# Mutational analysis of a nanobody designed against a colicin E3-like ribonuclease domain

The target was a colicin E3-like ribonuclease domain-containing protein from Carbonactinospora thermoautotrophica.

Target sequence: MVAFGQKGDQARPKRKPKKPQQERVWNCSPGESDVWQDLKPYKRGWKTDGRGNFYQWDYRHNDIEMWEKRGSRLYHVGSVDPENGDLYKGPKHKPMRLPW

Starting nanobody: EVQLVESGGGLVQAGDSLRLSCTASGRISRTYLMAWFRQAPGKEREFVSVIRRKDGSTDYADSVRGRFSISADSAKNTVYLQMNSLKPEDTAVYYCAVIFGFVTRDPRDEEYYDHWGQGTQVTVSS

Folding the sequences together gives this model.
Amino acid sequence: MVAFGQKGDQARPKRKPKKPQQERVWNCSPGESDVWQDLKPYKRGWKTDGRGNFYQWDYRHNDIEMWEKRGSRLYHVGSVDPENGDLYKGPKHKPMRLPW
Amino acid sequence: EVQLVESGGGLVQAGDSLRLSCTASGRISRTYLMAWFRQAPGKEREFVSVIRRKDGSTDYADSVRGRFSISADSAKNTVYLQMNSLKPEDTAVYYCAVIFGFVTRDPRDEEYYDHWGQGTQVTVSS
């Protein structure tokens, strides 16, 4: 296999690279997810657990994105397994203003 | 509204076995995690084991893995902790705790558990 066209000389200081997270796409719809169905409806299609956390279905991965409200912002907690409810990926997105 | 009642504690000798039970009563969610924590004298409370009702999956603290076994009888809303090959360092008050709902950040972290039992004393003499 020939070289990939990677540019080799980036001349940057190094911290140890973190192992990349594996991308997973679930075979699950919102209607099939007991986890999603158990959450309480909120505003604008969001759901909540009543403990200050807010959830959206991620149609790209068919999982559940978990956010924590702190003041006027939501902070991404991670991605939730739609089948068993485990937080299986850590935070990936920047904080956002409340979308409602 | 939810009450957790532990039972089965007692005084045993090193190498013995003991079985703890935790029964949940009152208004019970359709799904939950039930866990055992323990607190030895002068120490912080620590995670022991957890079982998820939905799929029966389990986890254990490294200090008890291979010796303790958690199981559930969903028809009775009861969780058991079978403790084999007991050691003096297993001496503690054992607490049952529950998280209602599906979403869990960290089932080993006591901060996320909604309800707690009163505890049952386990004493292991040499």
């Amino acid at each position: 296999m020939v070289a990939f066209g990677q540019k080799g000389d980036q001349a940057r200081p190094k911290r140890k690279p973190k192992k990349p997270q594996q991308e997973r796409v679930w075979n699950c719809s919102p209607g099939e997810s007991d986890v999603w169905q158990d959450l309480k409806p909120y505003k604008r299609g969001w759901k909540t657990d009543g403990r200050g956390n807010f959830y959206q279905w991620d149609y790209r991965h068919n999982d559940i994105e978990m956010w924590e409200k702190r003041g006027s912002r939501l902070y991404h907690v991670g991605s939730v397994d739609p089948e068993n409810g485990d937080l299986y990926k850590g935070p990936k997105h920047k904080p956002m203003r409340l979308p409602w | 509204e939810v009450q957790l009642v532990e039972s089965g504690g007692g005084l045993v000798q090193a190498g013995d076995s003991l079985r703890l039970s935790c029964t949940a009563s009152g208004r019970i969610s359709r799904t939950y995690l039930m866990a055992w924590f323990r607190q030895a004298p002068g120490k912080e409370r620590e995670f022991v084991s957890v079982i998820r009702r939905k799929d029966g999956s389990t986890d254990y603290a490294d200090s008890v893995r291979g010796r303790f076994s958690i199981s559930a009888d969903s028809a009775k809303n009861t969780v058991y902790l079978q403790m084999n090959s007991l050691k003096p360092e297993d001496t503690a008050v054992y607490y049952c705790a529950v998280i209602f709902g599906f979403v869990t950040r960290d089932p080993r972290d006591e901060e996320y558990y909604d309800h707690w039992g009163q505890g049952t004393q386990v004493t292991v003499s040499s």

The site combined a helical patch (Asp34, Val35, Asp38), a strand surface (Asn53, Tyr55, Met66, Glu68, Val77, Val80) and loops bearing Arg51 and Asn84 to Leu87. The nanobody engaged it mainly through CDR3, supported by CDR1 and CDR2. Numbering is sequential along each chain, not by an antibody scheme.

All structures and binding effects were computed, and experiments might disagree. Each variant carried mutations in the nanobody and was compared with the baseline, the best design up to that point.

## 1. Phe100Trp and Asp114Ser

Both CDR3 residues contacted target Arg51, Phe100 through a backbone hydrogen bond and Asp114 through a salt bridge. The variant was expected to be a weaker binder. No reliable complex emerged, and either the lost charge or the larger ring could have been responsible.

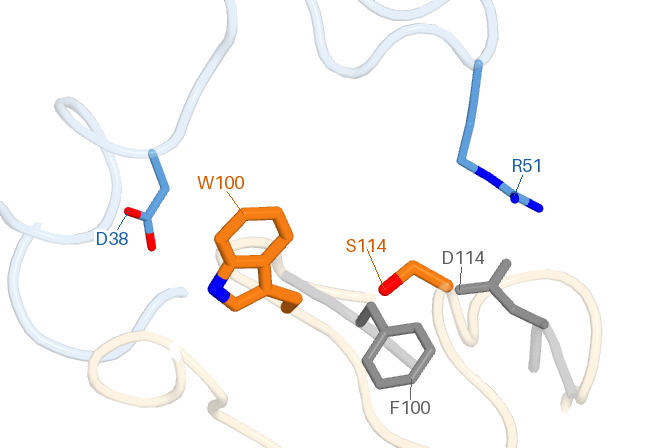
Phe100Trp and Asp114Ser near target Asp38 and Arg51, with old side chains gray, new ones orange and target residues blue. Only one of the repeated predictions is pictured each time, with dashes for its possible hydrogen bonds; the text follows the consensus of the predictions, so the two can differ.

## 2. Thr31Ile

Thr31, in CDR1, made no consistent target contact. Its replacement was predicted to be neutral, and the baseline was kept. Isoleucine also stayed clear, although the nanobody shifted, bringing its Tyr32 against target Gly85 and Asp86.

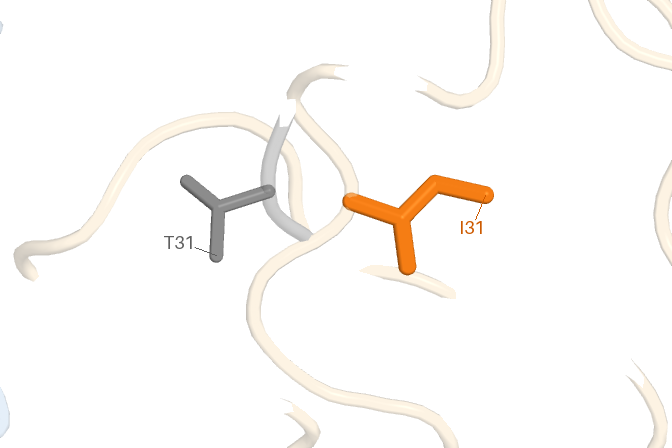
Thr31Ile, with no target residue near enough to draw.

## 3. Phe102Tyr and Pro107Lys

In CDR3, Phe102 lay against target Asp34, Val35 and Asp38, while Pro107 had no stable partner. Predicted affinity rose sharply, and both mutations entered the baseline. Tyr102 preserved the packing, and Lys107 formed a salt bridge with target Asp86. The new charge pair was a plausible explanation, though this variant did not isolate it.

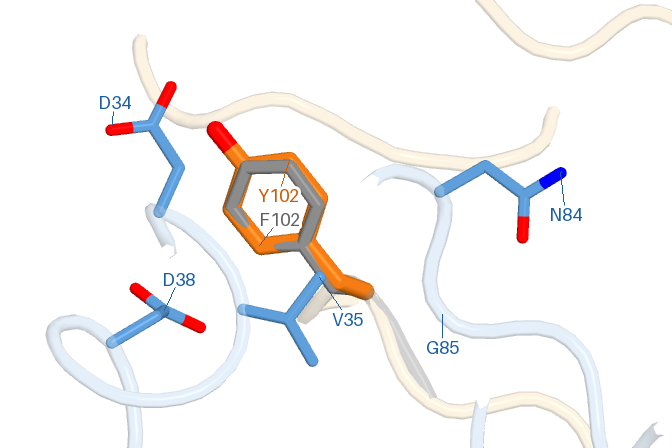
Phe102Tyr with target Asp34, Val35, Asp38, Asn84 and Gly85.

## 4. Lys107Arg and Asp114Met

Lys107 and Asp114 formed salt bridges with target Asp86 and Arg51, respectively. This variant scored far below the baseline and had no dependable binding geometry. Since arginine retained the positive charge, losing the Asp114 carboxylate was the likelier, though unproven, cause.

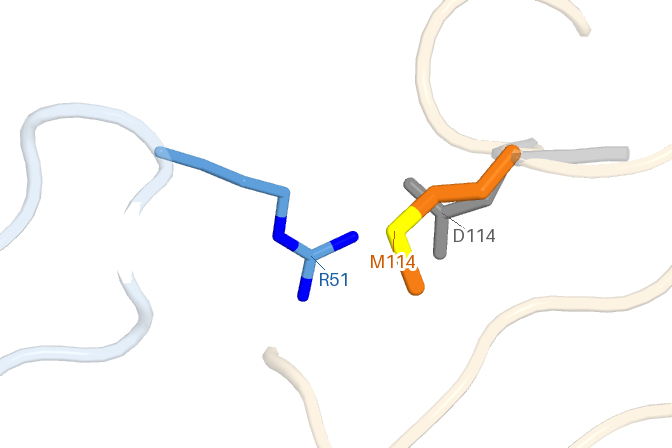
Asp114Met near target Arg51, with the variant superimposed on the earlier design's pose.

## 5. Phe100Asp

By this stage, Phe100 only grazed target Arg51. Aspartate was predicted to be beneficial and was carried forward. It made no persistent contact, so direct interactions did not explain the gain. An acid may have suited the vicinity of Arg51 better than a poorly buried ring.

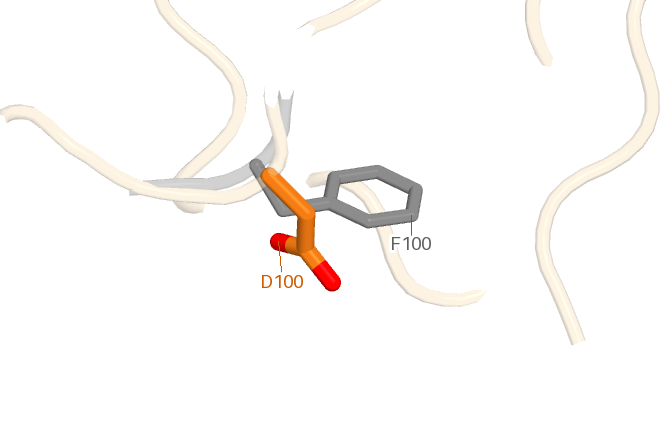
Phe100Asp, with no target residue within drawing range.

## 6. Ile28Thr, Ile99Leu, Thr104Val and Tyr112Asp

Ile28, in CDR1, had no steady partner. In CDR3, Ile99 brushed target Arg51, and the Tyr112 backbone hydrogen-bonded to it. Thr104 paired backbone to backbone with target Gly85 and Leu87 and also hydrogen-bonded to Asp86.

The combination outperformed the baseline in silico and replaced it. Val104 kept the backbone pairing without the Asp86 bond, Leu99 still brushed Arg51, and Thr28 and Asp112 made no lasting contact. Nanobody Arg105 gained a hydrogen bond to target Asn53 and packing against Leu87. Better seating of CDR3 may have helped, but no single mutation could be credited.

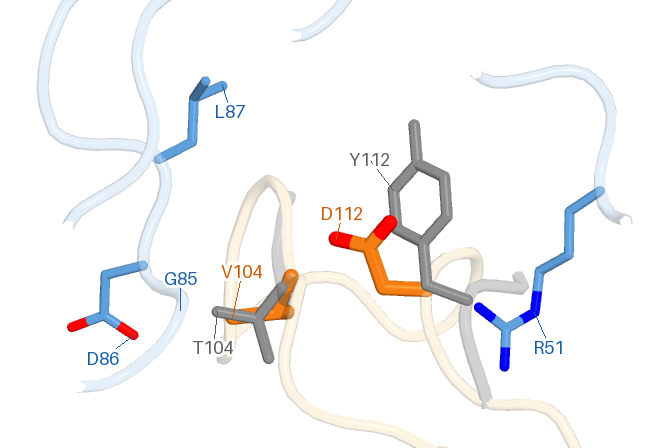
Thr104Val and Tyr112Asp with target Arg51, Gly85, Asp86 and Leu87.

## 7. Tyr102Phe

Tyr102 covered target Asp34, Val35 and Asp38. Removing its hydroxyl left predicted affinity essentially unchanged, and tyrosine was retained. Phenylalanine made the same contacts, suggesting that the ring did the work and that variant 3 owed its gain mainly to Lys107.

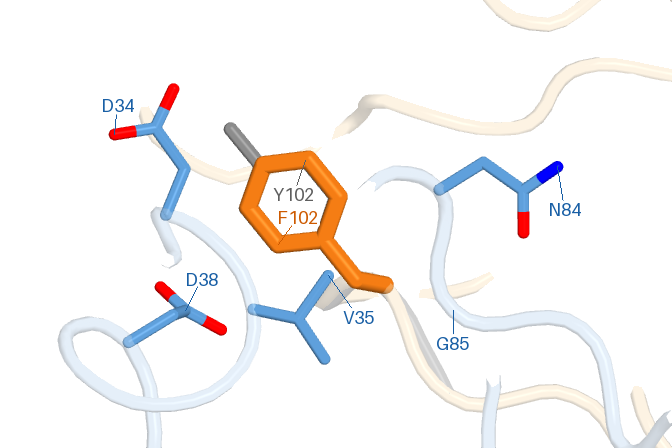
Tyr102Phe beside target Asp34, Val35, Asp38, Asn84 and Gly85.

## 8. Tyr102Asn, Val103Arg, Val104Lys and Arg105Asn

Tyr102 rested on the target helix, Val103 on target Tyr55, Met66 and Val80, and Val104 along the Gly85–Leu87 backbone. Arg105 contacted target Asn53, Met66, Val77 and Leu87 and formed a salt bridge with Glu68. The mutations were predicted to be strongly deleterious. The complex could not be modelled with confidence, probably because polar and charged groups had replaced much of its nonpolar core.

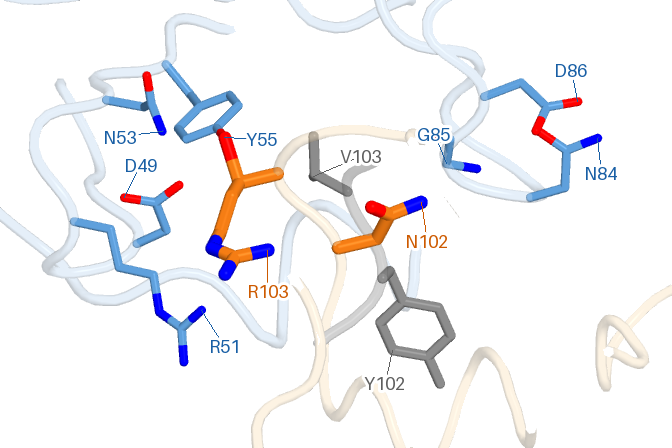
Val103Arg and Tyr102Asn with target Asp49, Arg51, Asn53, Tyr55 and Asn84 to Asp86.

## 9. Arg52Tyr

Arg52, in CDR2, formed a salt bridge with target Asp86, lay against Asn84 and hydrogen-bonded to its backbone. Predicted affinity fell steeply. Tyrosine only skimmed Asn84, and a neutral ring evidently could not replace the charge and hydrogen bonding of arginine.

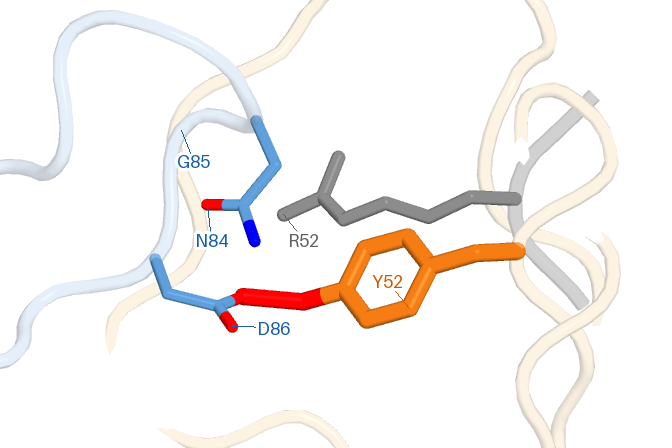
Arg52Tyr beside target Asn84, Gly85 and Asp86.

## 10. Asp100Phe and Val104Ile

In the current baseline, the Asp100 backbone hydrogen-bonded to target Arg51, and Val104 paired with target Gly85 and Leu87. The variant was expected to be a much weaker binder. Phe100 hardly reached Arg51. Ile104 kept the pairing and pressed against Gly85, while nanobody Lys107 lost its bridge to target Asp86. Undoing variant 5 probably contributed, and added bulk at 104 may have too.

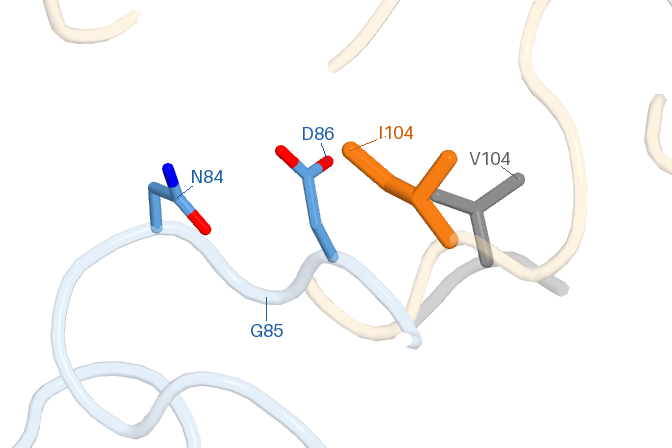
Val104Ile with target Asn84, Gly85 and Asp86.

## 11. Arg30Phe, Gly101Arg, Val104Tyr and Asp114Tyr

Arg30, in CDR1, formed a salt bridge with target Asp38, which Gly101 touched lightly. Val104 supplied the backbone pairing, and Asp114 bridged to target Arg51. The set greatly underperformed the baseline in silico.

Phe30 lost contact, and Arg101 hydrogen-bonded to the target Asp49 backbone but brought like charge against Arg51. Tyr104 contacted target Gly85 and Asp86 without pairing backbones, Tyr114 met Arg51 without a charge, and nanobody Val103 left target Met66 and Val80. The new contacts apparently could not offset these losses.

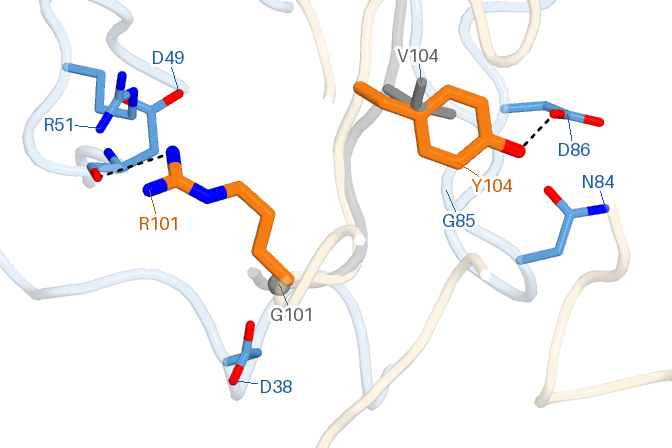
Val104Tyr and Gly101Arg with target Asp38, Asp49, Arg51 and Asn84 to Asp86.

## 12. Arg52Pro and Asp114Tyr

Arg52 held target Asn84 and Asp86, and Asp114 paired with target Arg51. The variant scored below the baseline. Pro52 made no regular contact, and Tyr114 merely rested on Arg51. The nanobody moved and its Asp100 bridged to Arg51, perhaps compensating in part for the lost charge pairs.

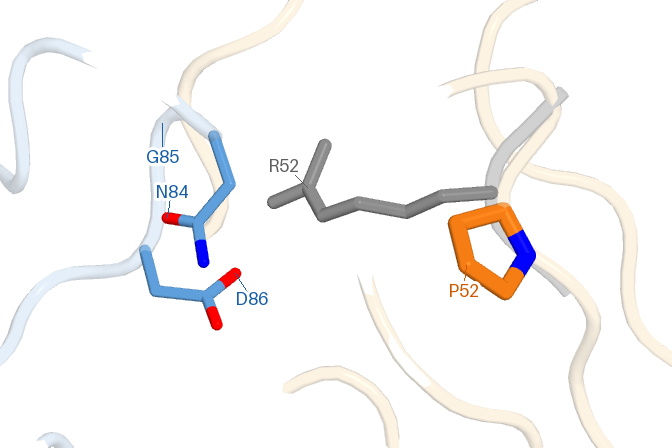
Arg52Pro near target Asn84, Gly85 and Asp86.

## 13. Val103Gly

Val103 sat against target Tyr55, Met66 and Val80. Removing its side chain was predicted to be highly deleterious. Gly103 formed a backbone hydrogen bond with target Gly85, but the nanobody was displaced, its Tyr102 leaving target Asp34 and its Arg105 leaving Met66. Valine thus appeared to anchor its neighbours as well as cover a hydrophobic patch.

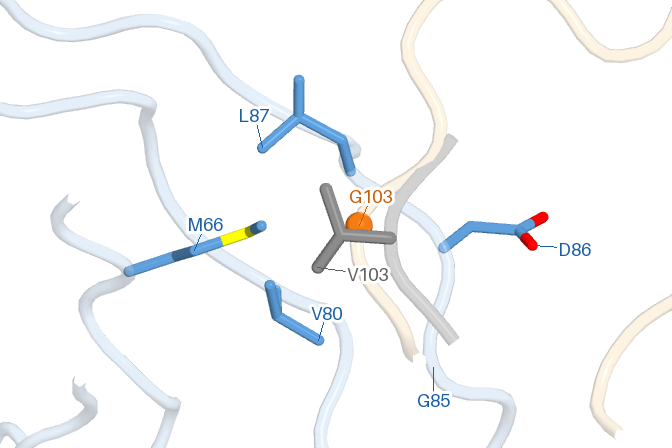
Val103Gly with target Met66, Val80 and Gly85 to Leu87, the old binder superimposed on the new pose.

## 14. Tyr102Val and Val104Phe

Tyr102 spanned target Asp34, Val35 and Asp38, and Val104 paired with target Gly85 and Leu87. Predicted affinity dropped substantially. In a shifted complex, Val102 exchanged target Asp34 for Leu39, and Phe104 lay on Gly85 and Asp86 without backbone pairing. Nanobody Arg30 and Lys107 lost their salt bridges. Moving the ring from 102 to 104 seemed to spoil the loop's fit.

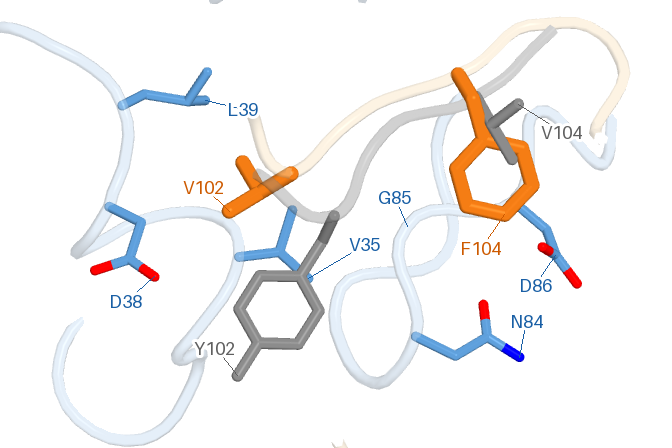
Tyr102Val and Val104Phe with target Val35, Asp38, Leu39 and Asn84 to Asp86, the old binder overlaid on the new pose.

## 15. Arg105Pro

Arg105 reached across target Met66, Val77 and Leu87 and made polar contacts with Asn53 and Glu68. The proline variant was expected to be a weaker binder. Only the Met66 contact survived, and nanobody Val104 lost its hydrogen bond to target Leu87. Both the shorter side chain and the constrained backbone may have contributed.

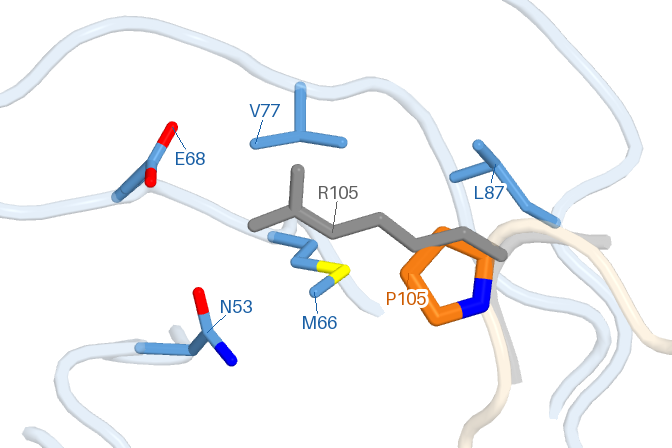
Arg105Pro with target Asn53, Met66, Glu68, Val77 and Leu87.

## 16. Arg105Thr

The same arginine, with its salt bridge to target Glu68, was replaced by threonine. This variant underperformed in silico. Thr105 touched target Met66 and Leu87 but not Asn53, Glu68 or Val77. With the proline result, this pointed to a need for arginine's reach and charge.

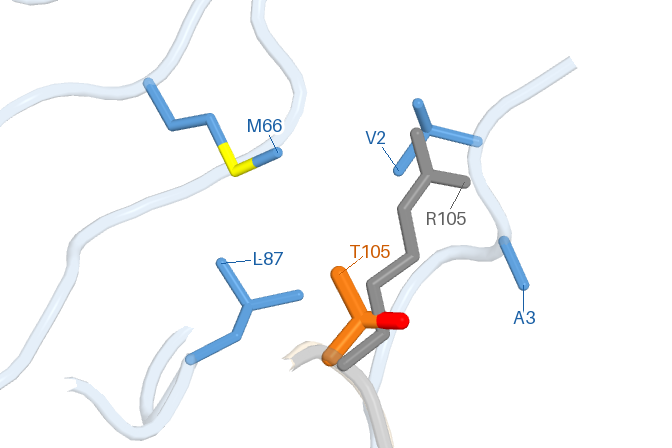
Arg105Thr with target Val2, Ala3, Met66 and Leu87, the old binder placed on the new pose.

## 17. Tyr102Phe, Val103Gly, Val104Ser and Arg105Pro

These residues contacted, in order, the target's helix, hydrophobic patch, Gly85–Leu87 backbone and Glu68 region. The variant scored well below the baseline, by a large margin, and gave no credible complex. Gly103 and Pro105 had each been unfavourable alone and probably accounted for much of the loss.

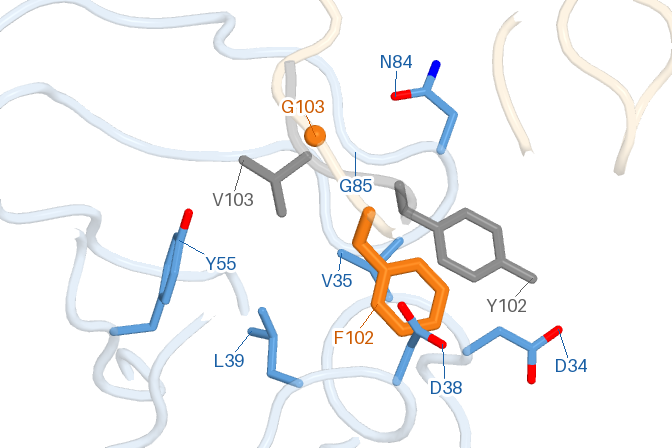
Tyr102Phe and Val103Gly with target Asp34, Val35, Asp38, Leu39, Tyr55, Asn84 and Gly85, the variant overlaid on the earlier design's pose.

## 18. Leu99Pro and Tyr102Phe

Leu99 made marginal contact with target Arg51, and Tyr102 lay on the target helix. The pair was predicted to be deleterious. Phe102 kept its contacts, whereas Pro99 made none consistently. Because Tyr102Phe alone was neutral, proline was the likely cause, perhaps by distorting the base of CDR3.

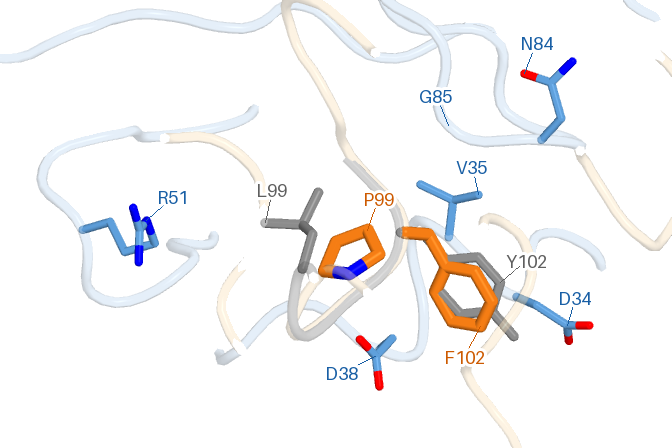
Tyr102Phe and Leu99Pro with target Asp34, Val35, Asp38, Arg51, Asn84 and Gly85.

## 19. Asp100Arg and Val103Leu

The Asp100 backbone bonded to target Arg51, and Val103 contacted target Tyr55, Met66 and Val80. Predicted affinity fell. Arg100 found no stable partner. Leu103 lost Met66 but added target Val35, Leu39, Arg51 and Gly85, while nanobody Val104 lost its backbone pairing. Leucine may have pushed the loop out of register, or positive charge near Arg51 may have been unfavourable.

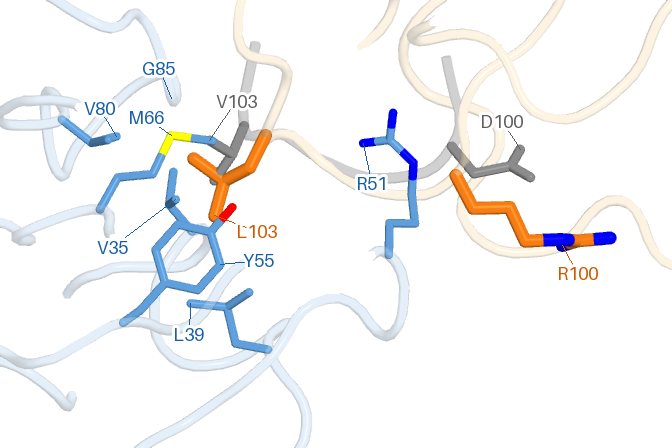
Val103Leu and Asp100Arg with target Val35, Leu39, Arg51, Tyr55, Met66, Val80 and Gly85.

## Final design and requirements of the site

Variant 6 was the best design overall, combining Ile28Thr, Ile99Leu, Phe100Asp, Phe102Tyr, Thr104Val, Pro107Lys and Tyr112Asp. Its interface was modelled with confidence, and it was expected to be a much stronger binder than the starting nanobody.

Final sequence: EVQLVESGGGLVQAGDSLRLSCTASGRTSRTYLMAWFRQAPGKEREFVSVIRRKDGSTDYADSVRGRFSISADSAKNTVYLQMNSLKPEDTAVYYCAVLDGYVVRDKRDEEDYDHWGQGTQVTVSS

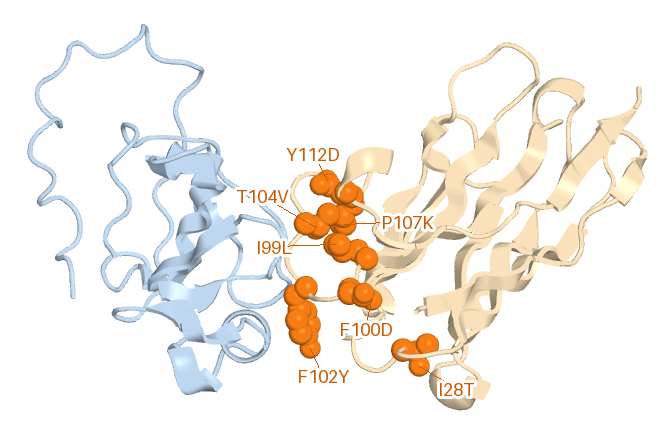
The final complex, with the target pale blue, the binder pale orange and side chains that differ from the start as orange spheres.

The predictions favoured an interface built on nanobody positions 102 to 105. Position 102 suited tyrosine or phenylalanine against the target helix, and 103 a compact hydrophobic valine on target Tyr55, Met66 and Val80. At 104, a small branched side chain was compatible with backbone pairing to target Gly85 and Leu87. Position 105 called for arginine, long enough to cross target Met66 and reach Glu68.

Around this core, the models favoured complementary charge: nanobody Arg52 and Lys107 facing target Asp86, Arg30 facing Asp38, and aspartates at 100 and 114 near Arg51. The support was most direct for Arg52 and Asp100, since the others changed only in combination. The predictions argued against removing these charges, placing glycine at 103, or introducing proline at 99 or 105. Less conclusively, they also disfavoured aromatic bulk at 104 and positive charge beside target Arg51.